Engineer: This site on a Methylocystaceae acylphosphatase mixes acidic and basic side chains with exposed hydrophobic ones, so a binder must cover greasy surface without stranding charges away from water. Our binder is a nanobody, and both chains are numbered sequentially, with no antibody scheme.

Target: MSRRIVRFFVAGRVQGVGFRNFLVREANARSLDGWTRNRADGSVETLVAGPEQDIAAFLAAAARGPSASRVDRLWEAPAEADALSGVEGFGMAATF

Starting nanobody: ELQLVESGGGLVQAGGSLTVSCAASGFSGKIEYMGWSRQAPGKERELVAGILSSGRIIYADTVKGRFTISRDNAKNTLYLQMNSLKPEDTAMYYCARDVYNEEREERKAYWGQGTQVTVSG

The predicted pose of the binder on its target:
């Protein structure tokens, strides 16, 4: 029943290839909350919340990515405990 | 500077098993990611398996259930045990690490030169 929050990045050929739309579909299929955005360094940053096993499946999907992508690396970063307070659903955020 | 050297590649019959290893040497800082990627002839490199800083392990769907990633911290070595090998697993296998240097506040990716795995039959 515990809700987890995970912040992670993917790097490689991950921008301009439909990656964020792919993550929106994968997150919504699993009823996960959060957002995904492009970063200026070329990575895609994602903050996602939900049950641990659904997040694990989502991370596996992110490591695969859409057919036009090439995921070279994936890493986690710290997230604040209340980072997604009041957020329902999963969508794209502005490039940062 | 961190160096990664893969070994253990070779020729193996379909259905067989093989373990590749990646030895790390040099100073590296805080490890945020370790993993294996592969590149088959004429194809893009793809992520095969990884260990995240949380300890979470991820696998590509195509290898789940057949491959096992592990590490030996005392030997500073990453392993990929490959079972039930298929001709489609034929590729150059590369290890990678992401390292964060706290003093420089800098993330750096390191790659090995690769080890060839060829699955016949």

Analyst: The structures and binding effects discussed here are all model predictions, not experimental findings. Each variant is compared with the parent sequence, meaning the best design so far, and substitutions are always in the binder.

Engineer: What happens with Ser53 to Tyr in CDR2 and Asp98 to Ser in CDR3?

Analyst: Ser53 grazes target Glu76, and Asp98 forms a salt bridge with target Arg73. Predicted binding is essentially unchanged, so the parent sequence stays. Tyr53 finds no lasting contact, while Ser98 hydrogen-bonds to that arginine, perhaps making up for the lost bridge.

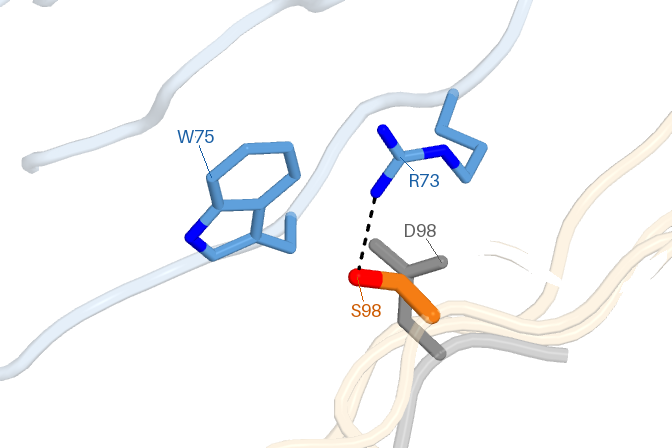
Asp98 to Ser, with the old side chain gray, the new one orange, and target Arg73 and Trp75 blue. Throughout, dashed lines are the polar contacts of just the one model drawn; the discussion ignores those that don't recur across predictions.

Engineer: And Tyr33 to Glu, in CDR1?

Analyst: Tyr33 lies lightly along the target strand from Asp72 to Trp75. The substitution is a large predicted loss. The model cannot place this variant reliably; in these surroundings, a carboxylate may not repay the cost of shedding its water.

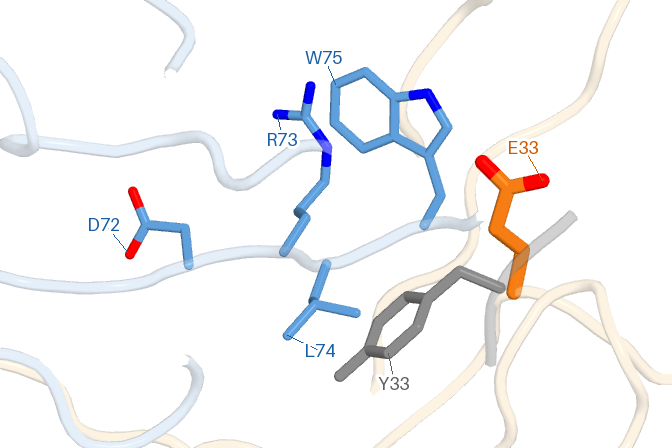
Tyr33 to Glu, overlaid on the parent's pose beside target Asp72 through Trp75.

Engineer: What about Tyr33 to Trp with Arg107 to Asp?

Analyst: Tyr33 skims that same strand, and Arg107 in CDR3 rests against target Trp75. This variant is far less likely to bind, by the model. No dependable pose emerges to separate the bulkier ring from the charge reversal.

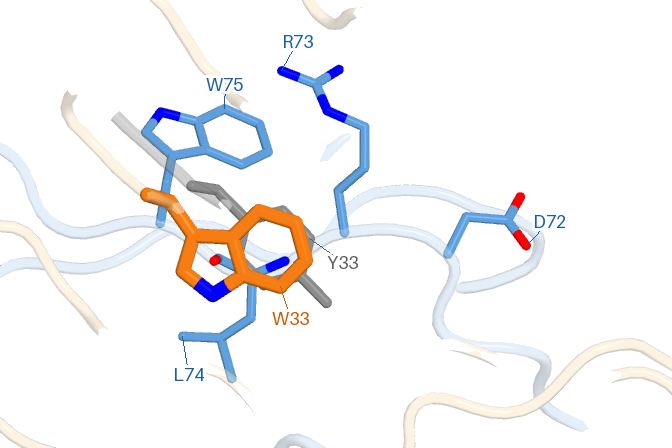
Tyr33 to Trp, with target Asp72 through Trp75.

Engineer: Suppose Tyr33 to Glu comes with Arg107 to Leu?

Analyst: Both original residues touch target Trp75, the tyrosine only faintly. The prediction is about level with the parent sequence, which is kept. Glu33 hydrogen-bonds to the backbone of target Glu76 despite their like charges, Leu107 keeps the tryptophan contact, and the framework gains bonds to target Arg70, Val71 and Asp72. Leu107 thus offsets the predicted cost of Glu33, possibly by letting the nanobody sit differently.

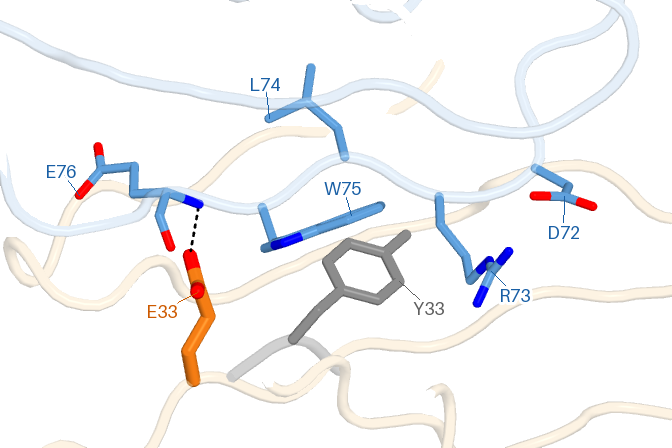
Tyr33 to Glu, with target Asp72 through Glu76.

Engineer: How does Arg56 to Lys fare in CDR2?

Analyst: Arg56 bridges target Glu52 and Glu76, close to the like charge of target Arg4. Lysine brings a large predicted loss, with no trustworthy pose. Positive charge alone apparently does not suffice, and lysine lacks arginine's broad, flat end.

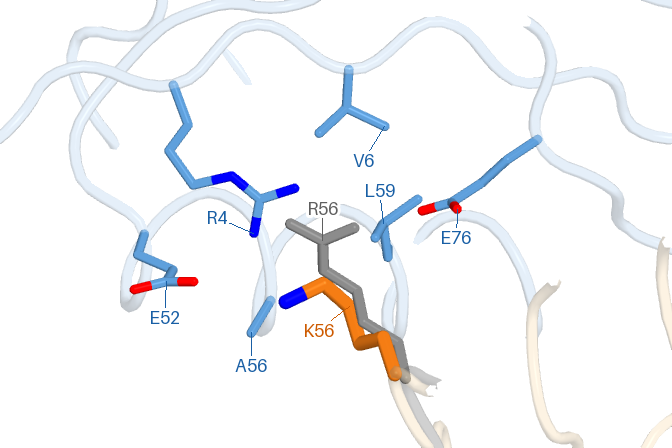
Arg56 to Lys, among target Arg4, Glu52, Leu59 and Glu76.

Engineer: And Arg56 to Tyr?

Analyst: That gives up the same two salt bridges. The variant is more likely to bind, by the model, and becomes the parent sequence. Tyr56 nestles against target Arg4 and Val6 on a strand, and Glu52, Ile55, Ala56 and Leu59 on a helix. The ring probably suits this largely hydrophobic patch while removing the repulsion between arginines. Binder Glu32 also gains a backbone hydrogen bond to target Glu76.

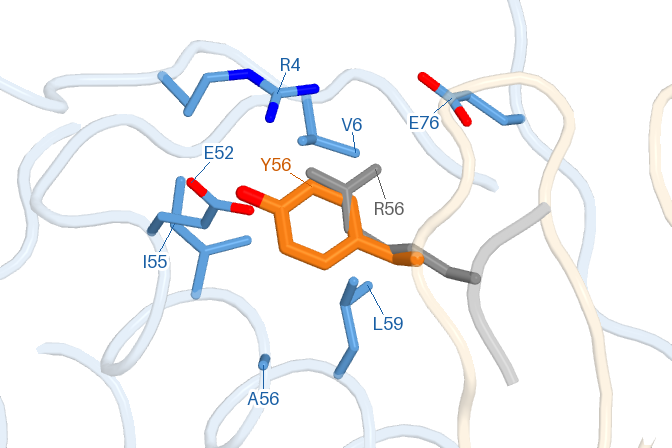
Arg56 to Tyr, with target Arg4, Val6, Glu52, Ile55, Ala56 and Leu59.

Engineer: With Tyr56 in place, what do Ile58 to Val and Asp98 to Ser do?

Analyst: Ile58 in CDR2 touches target Leu59, Ala60 and Leu74, while Asp98 pairs with target Arg73 and leans on Trp75. The result is a predicted gain, and both are carried forward. Val58 meets target Leu59, Ala60 and Ala63, and Ser98 hydrogen-bonds to target Arg73. The smaller valine may fit the helix better, but neither substitution is tested alone.

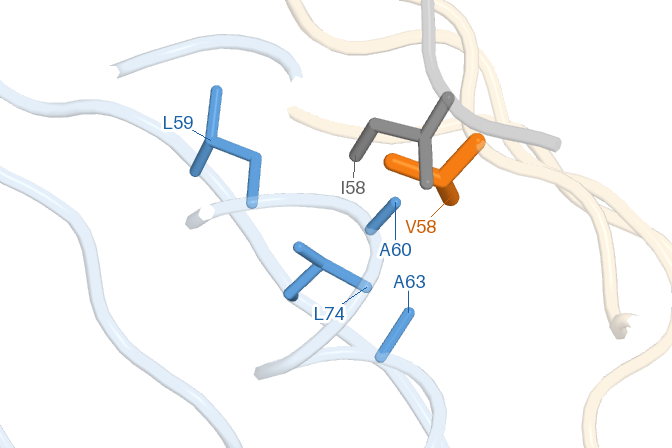
Ile58 to Val, with target Leu59, Ala60, Ala63 and Leu74.

Engineer: What about Ser54 to Asn plus Arg107 to Leu?

Analyst: Ser54 in CDR2 hydrogen-bonds to target Glu76 through both backbone and side chain, and Arg107 lies against target Trp75. Binding becomes far less likely, by the model, and the pose is unresolved. Leu107 was tolerated in another setting, so I suspect asparagine upsets the serine's short-range bonding.

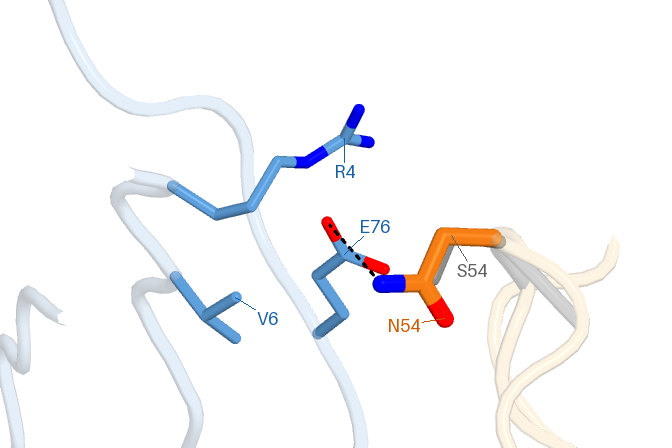
Ser54 to Asn, with target Arg4, Val6 and Glu76.

Engineer: And Leu52 to Gln with Arg97 to Glu?

Analyst: Leu52 in CDR2 sits against target Leu74 and Glu76; Arg97 in CDR3 only brushes target Arg73. A large predicted loss follows, without a reliable placement. Burying an amide against leucine could be costly, though so could the charge reversal.

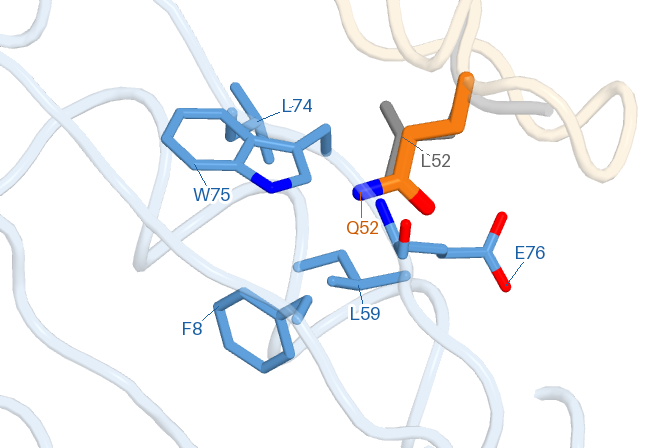
Leu52 to Gln, overlaid on the parent's pose near target Leu59, Leu74 and Glu76.

Engineer: What comes of Tyr33 to Phe and Arg107 to Ser?

Analyst: Tyr33 now presses on target Arg73 and Leu74, and Arg107 on target Trp75. The pair is less likely to bind, by the model. Both replacements keep those partners, so the contacts do not explain the loss, although serine presumably covers less of the tryptophan.

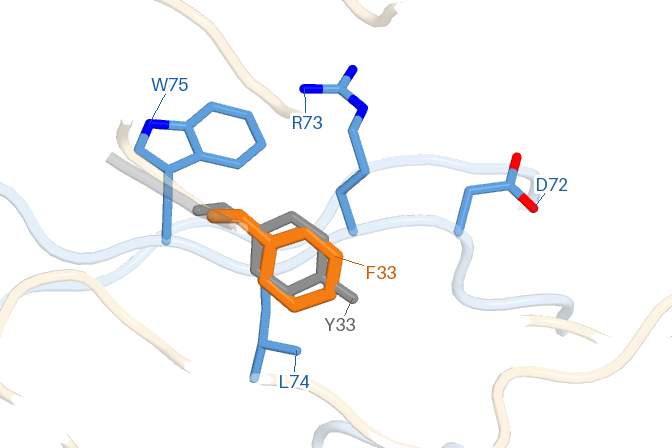
Tyr33 to Phe, with target Asp72 through Trp75.

Engineer: How about Ser53 to Arg with Tyr56 to Glu?

Analyst: Ser53 hardly reaches target Glu76, whereas Tyr56 hydrogen-bonds to target Arg4 and Glu52 and covers target Val6, Ala56 and Leu59. The predicted loss is large, and no clear pose remains. An acid on that hydrophobic patch, beside a target glutamate, is a plausible cause, though Arg53 may contribute.

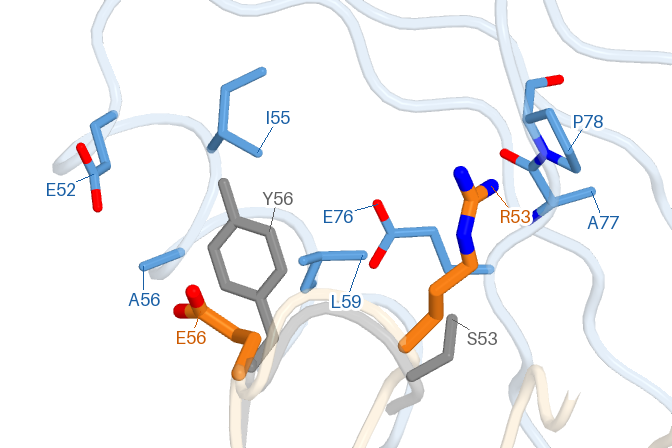
Tyr56 to Glu and Ser53 to Arg, with target Glu52, Ile55, Leu59 and Glu76.

Engineer: And Ser54 to Tyr with Gly55 to Ala?

Analyst: Ser54 holds target Glu76, while Gly55 has no stable partner. This is a predicted loss. Tyr54 keeps the backbone hydrogen bond and lies against target Glu76 and Ala77, and Ala55 just reaches the glutamate. The added packing may not replace the serine's side-chain bond, or the loop may need glycine's flexibility.

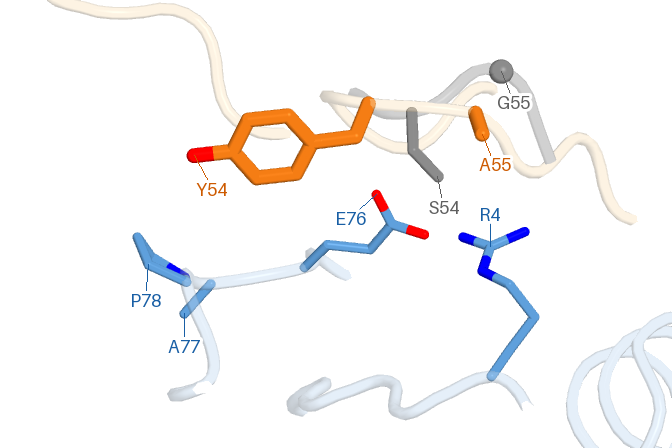
Ser54 to Tyr and Gly55 to Ala, with target Arg4, Glu76, Ala77 and Pro78.

Engineer: What do Leu52 to Ile and Ala96 to Gly give?

Analyst: Leu52 contacts target Leu74 and Glu76; Ala96, at the base of CDR3, makes no persistent contact. The variant is much less likely to bind, by the model, and cannot be positioned with confidence. Isoleucine's branch near the backbone may fit poorly, or glycine may loosen CDR3.

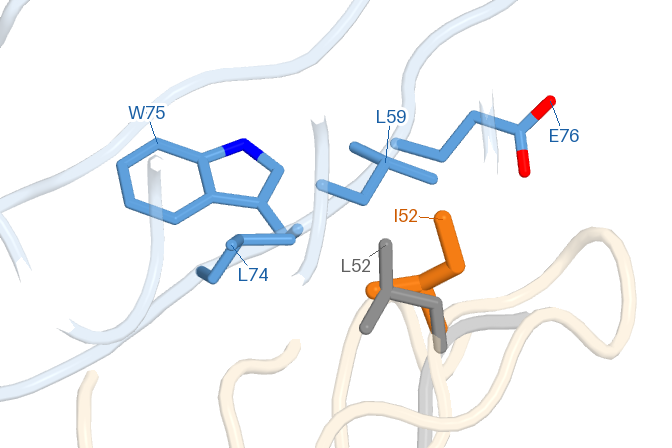
Leu52 to Ile, with target Leu59, Leu74, Trp75 and Glu76.

Engineer: What about Glu32 to Leu with Ala109 to Asp?

Analyst: Glu32 in CDR1 rests on target Trp75, and Ala109 in CDR3 on target Arg73. Together they give a predicted gain and join the parent sequence. Leu32 keeps the tryptophan contact and bonds backbone to backbone with target Glu76, while Asp109 forms a salt bridge with target Arg73, which loses its bond to binder Ser98. Framework Ser37 and Leu47 gain hydrogen bonds to the backbone of target Asp72 and Val71, respectively. A hydrophobe on an indole and an acid beside an arginine both make sense, so either could be responsible.

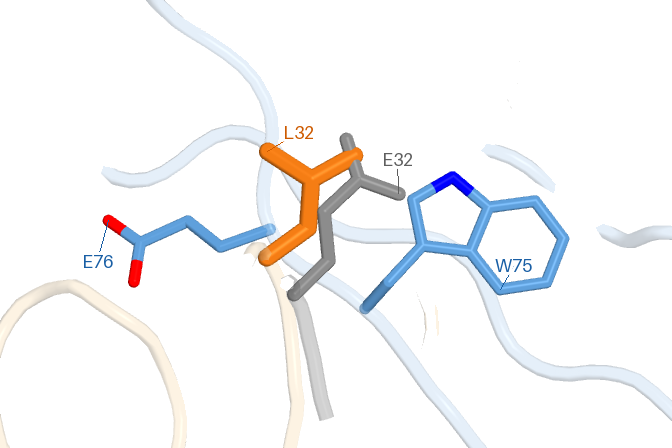
Glu32 to Leu, with target Trp75 and Glu76.

Engineer: From there, what about Leu32 to Glu with Ser98 to Thr?

Analyst: Both current residues touch target Trp75, and Leu32 has its backbone bond to target Glu76. The model finds this variant far less likely to bind. That bond disappears, as do those from framework Ser37 and Leu47, and Thr98 merely grazes target Arg73. The fit along the strand appears to loosen.

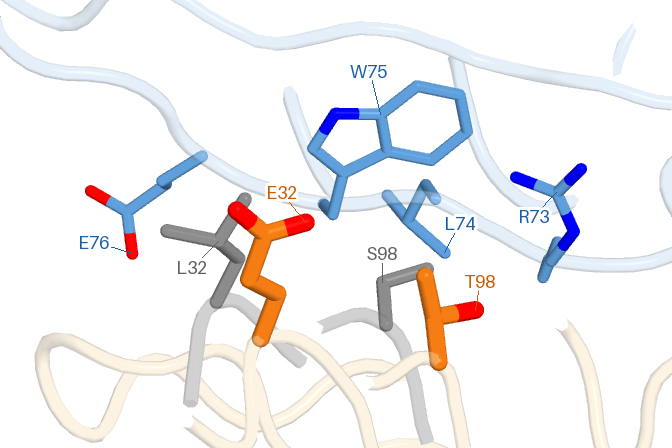
Leu32 to Glu and Ser98 to Thr, with target Arg73 through Glu76.

Engineer: And Leu32 to Glu with Lys30 to Arg?

Analyst: Leu32 has the contacts just described, and Lys30 in CDR1 has none that last. Here too the predicted loss is large. Arg30 stays uninvolved, while Glu32 lacks the backbone bond and binder Ser37 releases target Asp72. Both variants share Glu32, which suggests that leucine matters in this parent sequence.

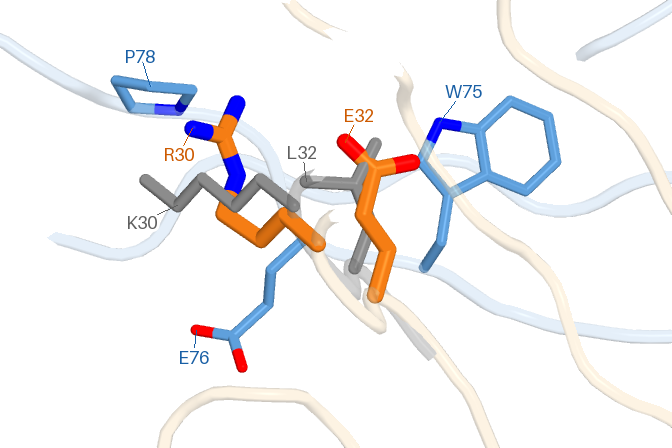
Leu32 to Glu and Lys30 to Arg, with target Trp75, Glu76 and Pro78.

Engineer: How do Ser98 to Asp and Arg107 to Glu fare?

Analyst: Ser98 and Arg107 both lie against target Trp75. Replacing them is a large predicted loss, leaving the pose uncertain. Earlier parents carried Asp98, so the trouble may be the reversal at 107, or acids crowding binder Asp109.

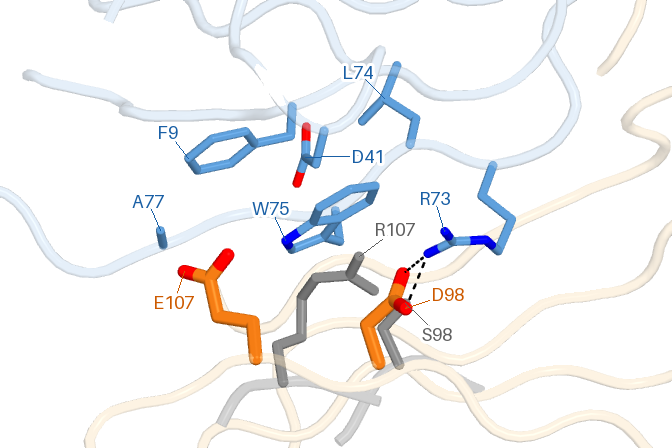
Ser98 to Asp and Arg107 to Glu, with target Asp41, Arg73 and Trp75.

Engineer: What about Leu52 to Tyr and Arg107 to Asn?

Analyst: Leu52 now fits among target Leu59, Leu74, Trp75 and Glu76, with binder Arg107 also on the tryptophan. By the model, binding is far less likely. There is no convincing pose to inspect; tyrosine may be too large, but its effect cannot be separated from that of Asn107.

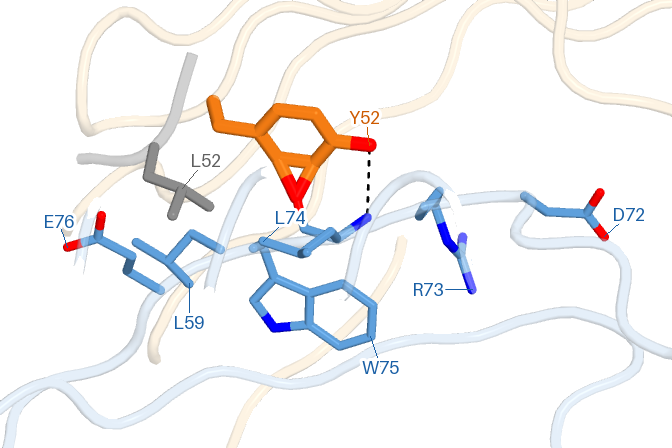
Leu52 to Tyr, with target Leu59 and Asp72 through Glu76.

Engineer: And Leu52 to Phe with Glu105 to Leu?

Analyst: Leu52 occupies that same niche, and Glu105 in CDR3 has no regular target partner. The outcome is a large predicted loss. Phe52 reaches further, to target Val6 and Phe8, but leaves Trp75, and Leu105 adds no steady contact. These contacts do not readily explain the drop, though the ring could strain the fit.

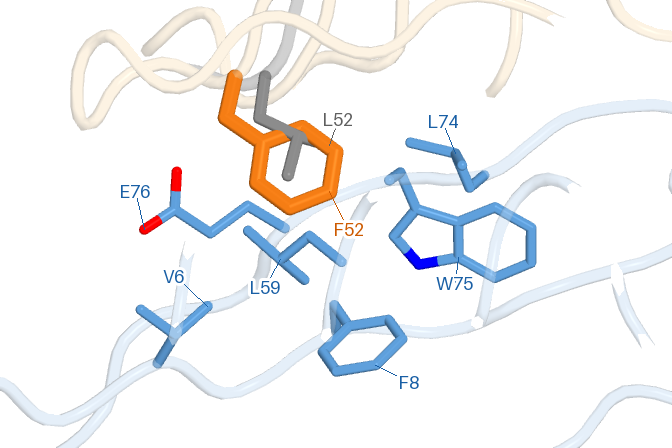
Leu52 to Phe, with target Val6, Phe8, Leu59 and Leu74 through Glu76.

Engineer: Which design comes out best overall?

Analyst: The one carrying Glu32 to Leu, Arg56 to Tyr, Ile58 to Val, Asp98 to Ser and Ala109 to Asp. It is far more likely to bind than the start, by the model, and its interface is confidently predicted.

Its sequence is: ELQLVESGGGLVQAGGSLTVSCAASGFSGKILYMGWSRQAPGKERELVAGILSSGYIVYADTVKGRFTISRDNAKNTLYLQMNSLKPEDTAMYYCARSVYNEEREERKDYWGQGTQVTVSG

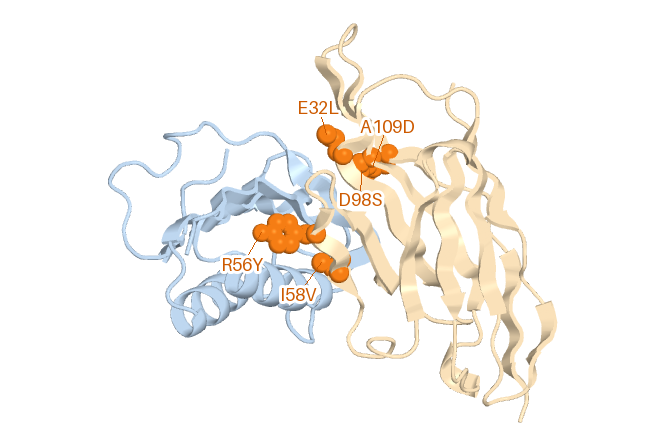
The whole final complex, with the target pale blue, the binder pale orange, and side chains that differ from the start as orange spheres.

Engineer: So what does this target want from a binder?

Analyst: The predictions favor a binder that follows the target strand from Val71 to Glu76, bonding to its backbone through binder Leu32, Ser37 and Leu47. They favor tyrosine at binder position 56, over the patch around target Val6 and Leu59, the only gain traced to a single substitution. Nearby they prefer modest aliphatic side chains, Leu52 and Val58, and a small hydrogen-bond donor, Ser54, for target Glu76.

Binder Leu32, Tyr33, Ser98 and Arg107 cover target Trp75. Complementary charges complete the modelled interface: binder Asp109 with target Arg73, binder Glu44 and Glu46 with target Arg70, binder Arg45 with target Asp72, and binder Asp61 with target Arg64.

The predictions argue against charge at binder position 56, polar, aromatic or beta-branched replacements at 52, larger residues at 54, a return to glutamate at 32, and acids at 107. Most of those warnings come from paired substitutions, and Glu33 shows how much one substitution's predicted effect can depend on another.